Client: The target is ATP synthase subunit delta from Gammaproteobacteria.

Target sequence: MASYTTIARPYAKAIFELAQAGKAYAAWSEALALLAQVVSDERVKVMLKNPNAARAQRAEILLAIIEGNVNKSIVTQVNNTLSLLAENGRLLVLPAIAESYEALRAEAESSITAIVIAAQPVESQQLTAIADALGKRLSKKVTIEQEIDPSLIGGAIIKAGDWVIDGSVKGQLTKLAQTLIR

Starting nanobody: QVQLQESGGGLVQAGGSLRLSCTTSGLTSKAFYLSWFRQAPGEEREFVGAILRRFDFTDYADSVKGRFTISRDNAKNTFYLQMNSLKTEDTAVYYCAAEDLRLIINGKATDYWGQGTQVTVSS

Structure prediction before any mutation:
């Protein structure tokens, strides 16, 4: 038999993609934690293991228990996910799904895309050095994207999330001009 | 506030049948767990069976499975214990109880209990 961890991975991945697309990581974390807690209750386990109970009602029971504690932006998605798990006989896998989802969330939140904007194409060796330096400074995995902006004259601007380093010639001339006008 | 009251207890001969009722008020959740317990003199309370308020799901202790049936009438806010093929060892005070399963996620569970009704099975 496949382990609960192995069974959980495709469900956790599907949920993660919904959370990512909807910018709802925290809402899904809260919902999955509640569901894992409910599924761990012994009375609930008896309900989920009963071969005579309708599979669709099992999903409805779990939703009723957590109703009012699920962010409205994801309620429909949570309901659909519970229905799918119930149809496949996988509701007892929810604690493992929650664990796998949190690992995917943690990895996603530990990486960042940095945009290097330069007047001319930057050599791949320089882009790698920038990614490594940013990764070290930010304690994150950095993926580099390059943009060309000839108006910078020279140098580069590096943007990573809200963080900006303006090392462009245009930027330095602007700062100098502001100093001279006083 | 949740309130529960049992009725229907009494004296019955072995092999006979009896139906207990539990009238409820103040149930606000679909996920109320409605149960029957019994306590013979000198014994601990024993689970008999349970039903969910708004779902078709029941569970029974092995000692009563096949003889007892739990049902509900939500229009009357009442759930029932139908006891068939009664045995002298079924003699006990029977209690109904209710618990809101939503309290699993909120920590401390609060059980609501009726006052009990006596069932005596004579040989």
């Amino acid at each position: 038999m496949a382990s609960y961890t192995t069974i959980a991975r495709p469900y956790a991945k599907a949920i993660f993609e919904l959370a990512q697309a909807g910018k709802a990581y925290a809402a899904w974390s809260e919902a999955l934690a509640l569901l894992a807690q409910v599924v761990s209750d012994e009375r609930v386990k008896v309900m989920l293991k009963n071969p005579n109970a309708a599979r669709a009602q099992r999903a409805e029971i779990l939703l009723a228990i957590i109703e009012g504690n699920v962010n409205k932006s994801i309620v429909t998605q949570v309901n659909n996910t519970l229905s799918l798990l119930a149809e496949n006989g996988r509701l007892l896998v929810l604690p493992a799904i929650a664990e796998s989802y949190e690992a995917l969330r943690a990895e996603a939140e530990s990486s960042i895309t940095a945009i290097v904007i330069a007047a001319q194409p930057v050599e791949s060796q320089q882009l790698t050095a920038i990614a490594d330096a940013l990764g070290k400074r930010l304690s994150k995995k950095v993926t580099i994207e390059q943009e060309i902006d000839p108006s910078l004259i020279g140098g580069a601007i590096i943007k990573a999330g809200d963080w900006v380093i303006d090392g462009s010639v245009k930027g330095q001339l602007t700062k100098l001009a502001q100093t001279l006008i006083r | 506030q949740v309130q529960l009251q049992e009725s229907g207890g009494g004296l019955v001969q072995a092999g006979g049948s009896l139906r207990l009722s539990c009238t409820t008020s103040g149930l606000t959740s679909k996920a109320f767990y409605l149960s029957w317990f019994r306590q013979a003199p000198g014994e601990e309370r024993e689970f008999v069976g349970a039903i969910l308020r708004r779902f078709d799901f029941t569970d029974y202790a092995d000692s009563v499975k096949g003889r007892f049936t739990i049902s509900r009438d939500n229009a009357k806010n009442t759930f029932y214990l139908q006891m068939n093929s009664l045995k002298t060892e079924d003699t006990a005070v029977y209690y109904c109880a209710a618990e809101d399963l939503r309290l699993i996620i909120n920590g401390k569970a609060t059980d609501y209990w009726g006052q009990g009704t006596q069932v005596t099975v004579s040989s």

Consultant: Every structure and binding outcome here is predicted from a modelled interface, not measured.

Client: Numbering sequentially along each chain, the first trial changes binder leucine 52, which touches target Met47 and Ile61, to tryptophan, and arginine 102, against target Ile65, to tryptophan. Which way does binding move?

Consultant: Downward, in the prediction. Trp52 trades target Met47 for Ile65, and Trp102 hydrogen-bonds to the target's Glu67 backbone. Other binder residues lose contacts, suggesting that the added bulk disturbs the fit.

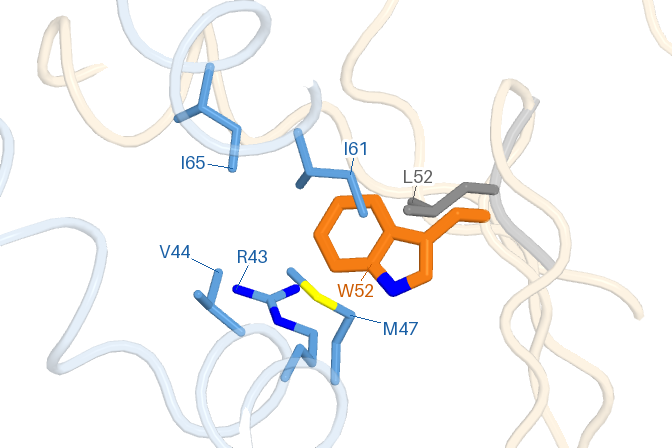
Leucine 52 (gray) to tryptophan (orange), with target Met47, Ile61 and Ile65 in blue. Each close-up shows one of several predicted models, with close polar atoms joined by dashes; the description keeps to bonds found in a majority of the models.

Client: Next come alanine 31 to valine, leucine 52 to asparagine and leucine 101 to arginine. Together the originals cover target Met47, Ile61, Ala64 and Ile65. Is binding unaffected?

Consultant: No, predicted binding drops sharply, and no reliable pose emerges. Polar and charged replacements for the leucines probably suit this greasy patch poorly.

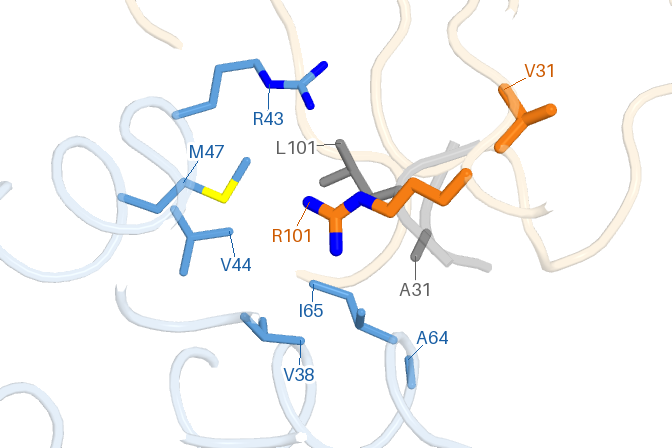
Leucine 101 to arginine and alanine 31 to valine, overlaid on the earlier pose, with target Met47, Ala64 and Ile65.

Client: Binder Lys30 only grazes target Ala64, and Arg53 has no lasting contact. Do lysine 30 to proline and arginine 53 to tryptophan improve the binder?

Consultant: It appears so: predicted binding rises, and both edits enter the baseline. Neither adds a contact, and binder Ala31 leaves target Ala64, so contacts don't explain the gain.

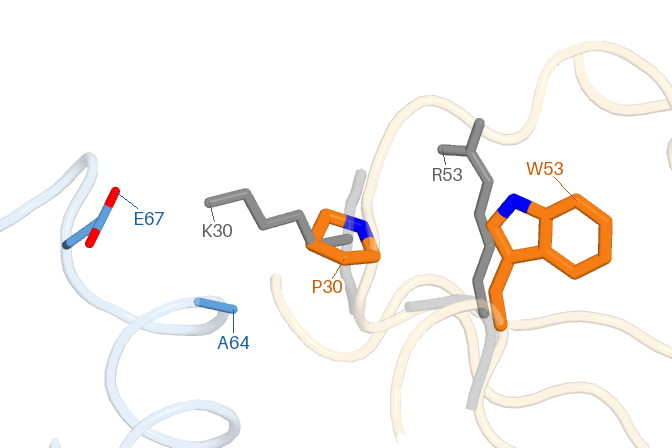
Lysine 30 to proline and arginine 53 to tryptophan, with target Ala64 and Glu67.

Client: Take leucine 52 to valine, beside target Met47 and Ile61, with isoleucine 104 to valine. Ile104 touches target Gln37, Val38 and Asp41, its backbone hydrogen-bonding to Gln37. Is this worse than the baseline?

Consultant: Yes, it is predicted to bind far worse. Both valines keep most contacts, though Val104 retains only the hydrogen bond at target Gln37. Shorter side chains may fill the interface less snugly.

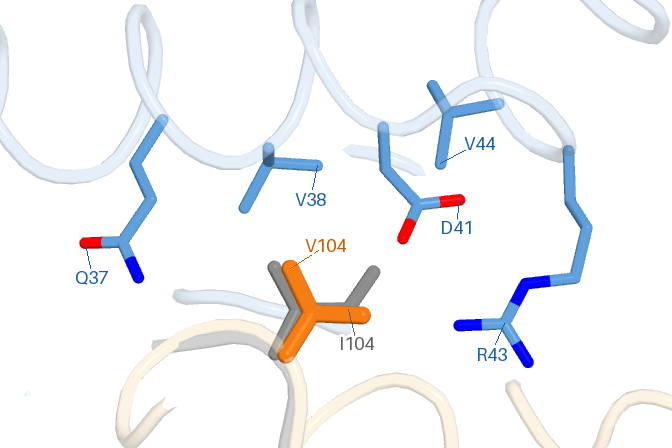
Isoleucine 104 to valine, with target Gln37, Val38 and Asp41.

Client: Binder Phe57 rests on target Met47, and Glu99 forms a salt bridge with target Arg43. Where does binding go with phenylalanine 57 to leucine, glutamate 99 to isoleucine and, again, isoleucine 104 to valine?

Consultant: Nowhere much; the prediction stays flat. Leu57 shifts to target Asn52 and Ala53, while Ile99 and Val104 merely brush the target. New packing by binder Pro30 and Ala31 may compensate.

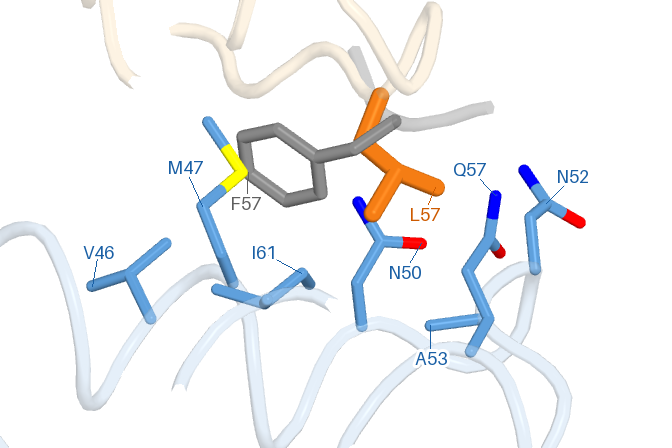
Phenylalanine 57 to leucine, with target Met47, Asn52 and Ala53.

Client: Consider aspartate 56 to asparagine, phenylalanine 57 to methionine and aspartate 59 to glutamate. The originals contact target Gln57, Met47 and Val46, respectively. Does binding stay the same?

Consultant: No, it is expected to drop. Met57 touches more of the target and Glu59 keeps its partner, but Asn56 loses the backbone hydrogen bond to target Gln57, which binder Phe55 picks up. Methionine's flexibility may offset its extra contacts.

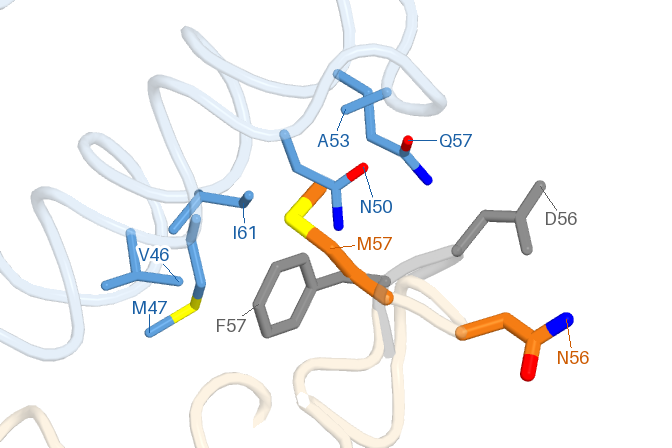
Phenylalanine 57 to methionine and aspartate 56 to asparagine, with target Met47 and Gln57.

Client: Binder Tyr33 lies against target Arg43 and Met47. Does tyrosine 33 to arginine help, alongside phenylalanine 57 to valine and isoleucine 104 to valine?

Consultant: It appears not; predicted binding worsens greatly. Arg33 hardly reaches target Arg43, Val57 leaves target Met47 for Asn50 and Ala53, and Val104 keeps its backbone bond. Lost aromatic packing and repulsion between the arginines are plausible causes.

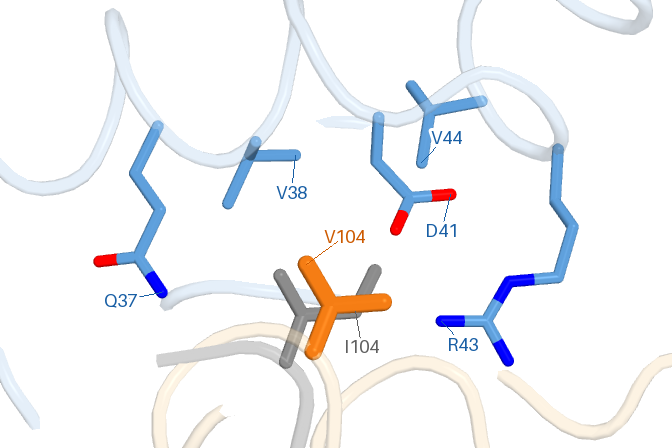
Isoleucine 104 to valine, with target Gln37, Val38 and Asp41.

Client: Now leucine 52 to isoleucine, glutamate 99 to glutamine and alanine 109 to glutamate. Leu52 meets target Met47 and Ile61, Glu99 pairs with target Arg43, and Ala109 has no stable partner. Is the binder worse?

Consultant: No, it is predicted to bind better and becomes the baseline. Ile52 keeps both contacts. Gln99 hydrogen-bonds to target Arg43, while Glu109 takes over the salt bridge, despite the like charge of target Asp41 nearby. Giving that arginine two polar partners may help, though no edit is isolated.

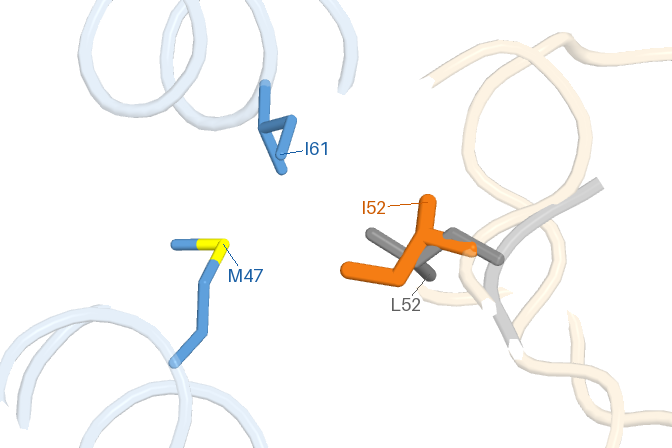
Leucine 52 to isoleucine, with target Met47 and Ile61.

Client: Binder Phe55 sits against target Gln57, Glu60 and Ile61, and Leu101 against target Ile65. Which way does binding move with phenylalanine 55 to leucine and leucine 101 to isoleucine?

Consultant: Steeply downward in the prediction, with no trustworthy pose to inspect. Both replacements are hydrophobic, so shape probably matters at one or both sites.

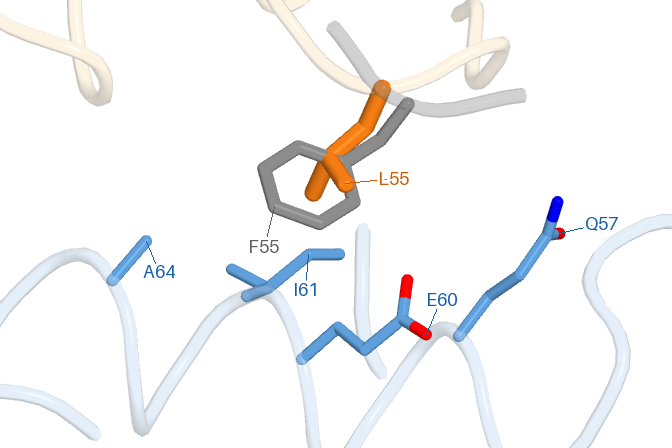
Phenylalanine 55 to leucine, with target Gln57, Glu60 and Ile61.

Client: Binder Phe57 now touches target Met47, Asn50 and Ala53, while binder Leu103 makes no consistent contact. Would phenylalanine 57 to tyrosine and leucine 103 to glycine leave binding unaffected?

Consultant: No, predicted binding rises, and both join the baseline. Tyr57 keeps the same partners, Gly103 gains none, and binder Ile105 adds target Ile65 and Ile66. Glycine may let the CDR3 loop settle closer, although tyrosine could also contribute.

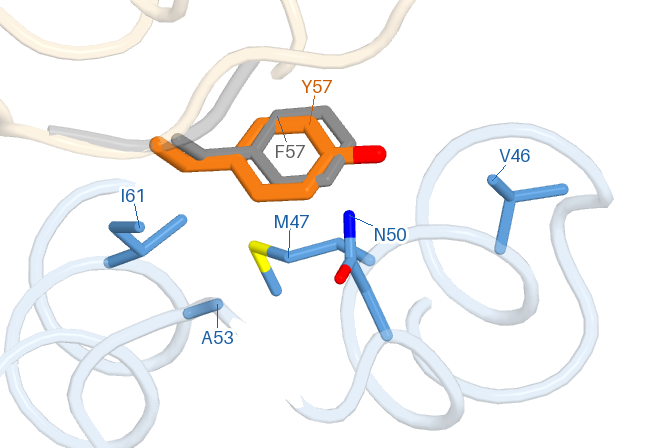
Phenylalanine 57 to tyrosine, with target Met47, Asn50 and Ala53.

Client: Is the binder improved by phenylalanine 55 to histidine, at target Gln57, Glu60 and Ile61, plus arginine 102 to phenylalanine, at target Ile65?

Consultant: Apparently not; modelled binding is far worse, and the pose is uncertain. Smaller, more polar histidine may cover that helix poorly, but losing binder Arg102 could matter too.

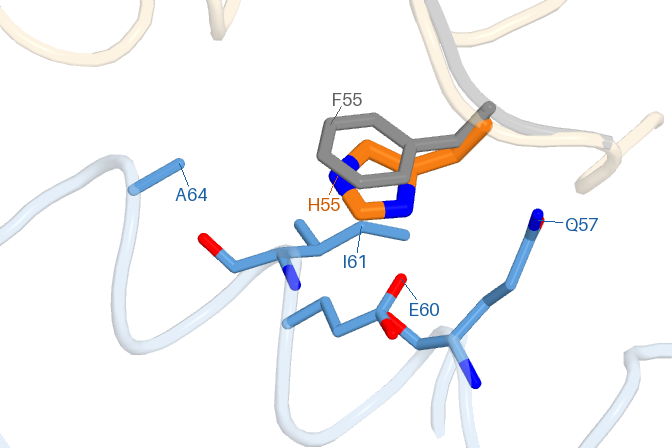
Phenylalanine 55 to histidine, overlaid on the earlier pose, with target Gln57, Glu60 and Ile61.

Client: Binder Tyr57 covers target Met47, Asp59 skims target Val46 and Asn50, and Leu101 touches target Arg43 and Ile65. Is binding worse after tyrosine 57 to tryptophan, aspartate 59 to phenylalanine and leucine 101 to alanine?

Consultant: Yes, much worse in the prediction. Trp57 spreads further and hydrogen-bonds to target Gln57, and Phe59 meets target Val46. However, Ala101 loses target Arg43 and binder Asp56 releases target Gln57, losses that may outweigh the gains.

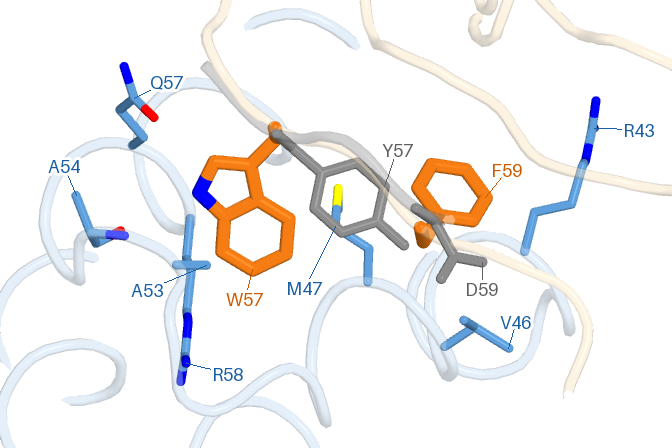
Tyrosine 57 to tryptophan and aspartate 59 to phenylalanine, with target Val46, Met47 and Gln57.

Client: Binder Ile105 nestles among target Leu34, Ile65, Ile66 and Asn69; binder Thr110 has no regular partner. Where do isoleucine 105 to valine and threonine 110 to glutamate take binding?

Consultant: Predicted binding stays about level, so the baseline stands. Val105 keeps only target Leu34, and Glu110 finds no partner. A new hydrogen bond from binder Asn106 to target Asn69 may offset the lost packing.

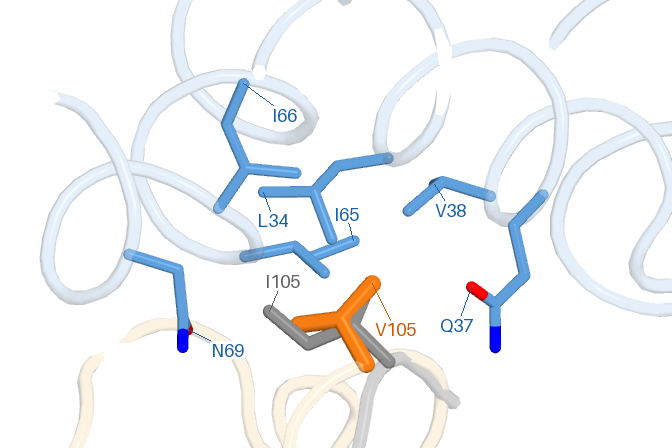
Isoleucine 105 to valine, with target Leu34, Ile65, Ile66 and Asn69.

Client: Binder Tyr57 contacts target Met47, Asn50 and Ala53, and Ile104 contacts target Gln37, Val38 and Asp41. Is binding unchanged by tyrosine 57 to methionine and isoleucine 104 to histidine?

Consultant: No, computed binding falls sharply. Met57 exchanges target Asn50 for Ile61. His104 hydrogen-bonds to target Asp41 but loses Val38, perhaps a poor trade for hydrophobic packing.

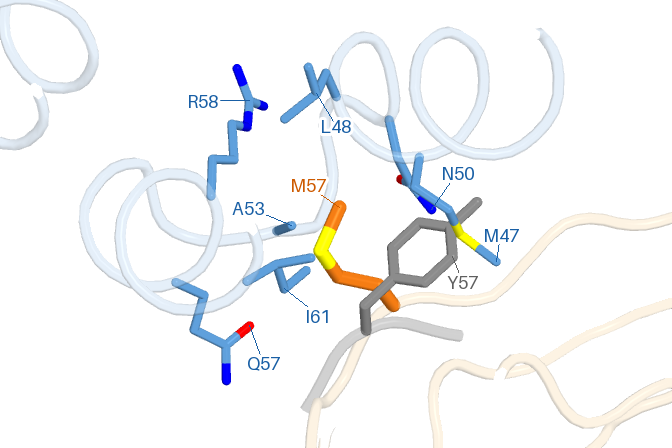
Tyrosine 57 to methionine, with target Met47, Asn50 and Ile61.

Client: Does tyrosine 57 to methionine improve the binder when paired with leucine 101 to isoleucine, at target Arg43 and Ile65?

Consultant: It appears not; predicted binding is far weaker. Met57 again leaves target Asn50, reaching Arg58 and Ile61, and Ile101 loses target Arg43. Each edit also occurs in other losing combinations, so either could be responsible.

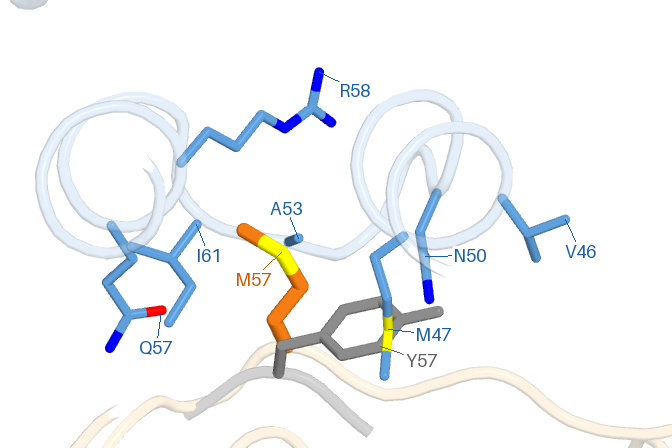
Tyrosine 57 to methionine, with target Met47, Asn50, Arg58 and Ile61.

Client: Which design is best overall?

Consultant: The baseline carrying Pro30, Ile52, Trp53, Tyr57, Gln99, Gly103 and Glu109. It has a confidently modelled interface and is predicted to bind far better than the start.

Final sequence: QVQLQESGGGLVQAGGSLRLSCTTSGLTSPAFYLSWFRQAPGEEREFVGAIIWRFDYTDYADSVKGRFTISRDNAKNTFYLQMNSLKTEDTAVYYCAAQDLRGIINGKETDYWGQGTQVTVSS

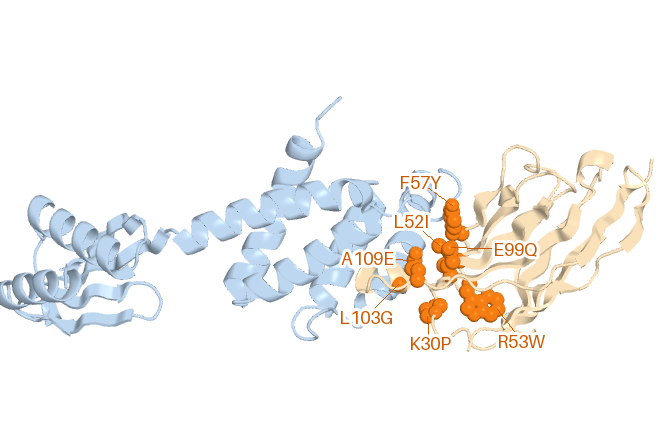
The final complex, with the target pale blue, the binder pale orange and changed side chains as orange spheres.

Client: What does this target want from a binder?

Consultant: The predictions favor closely fitted hydrophobic side chains on the target's helices: binder Ile52 and Phe55 on Ile61, Leu101 on Ile65, Ile104 on Val38, and Ile105 by Leu34, where valine is also tolerated. They favor tyrosine or phenylalanine at binder position 57 over target Met47, and keeping binder Arg102 against target Ile65.

Around that core, they favor surrounding target Arg43 with binder Tyr33, Gln99 and acidic Glu109, and preserving backbone hydrogen bonds from binder Asp56 to target Gln57 and binder Ile104 to target Gln37.

They disfavor replacing binder Phe55 or Leu101, resizing position 52 or making it polar, and placing arginine at 33, methionine at 57 or histidine at 104. Because the edits come in groups, each single-position preference remains an inference.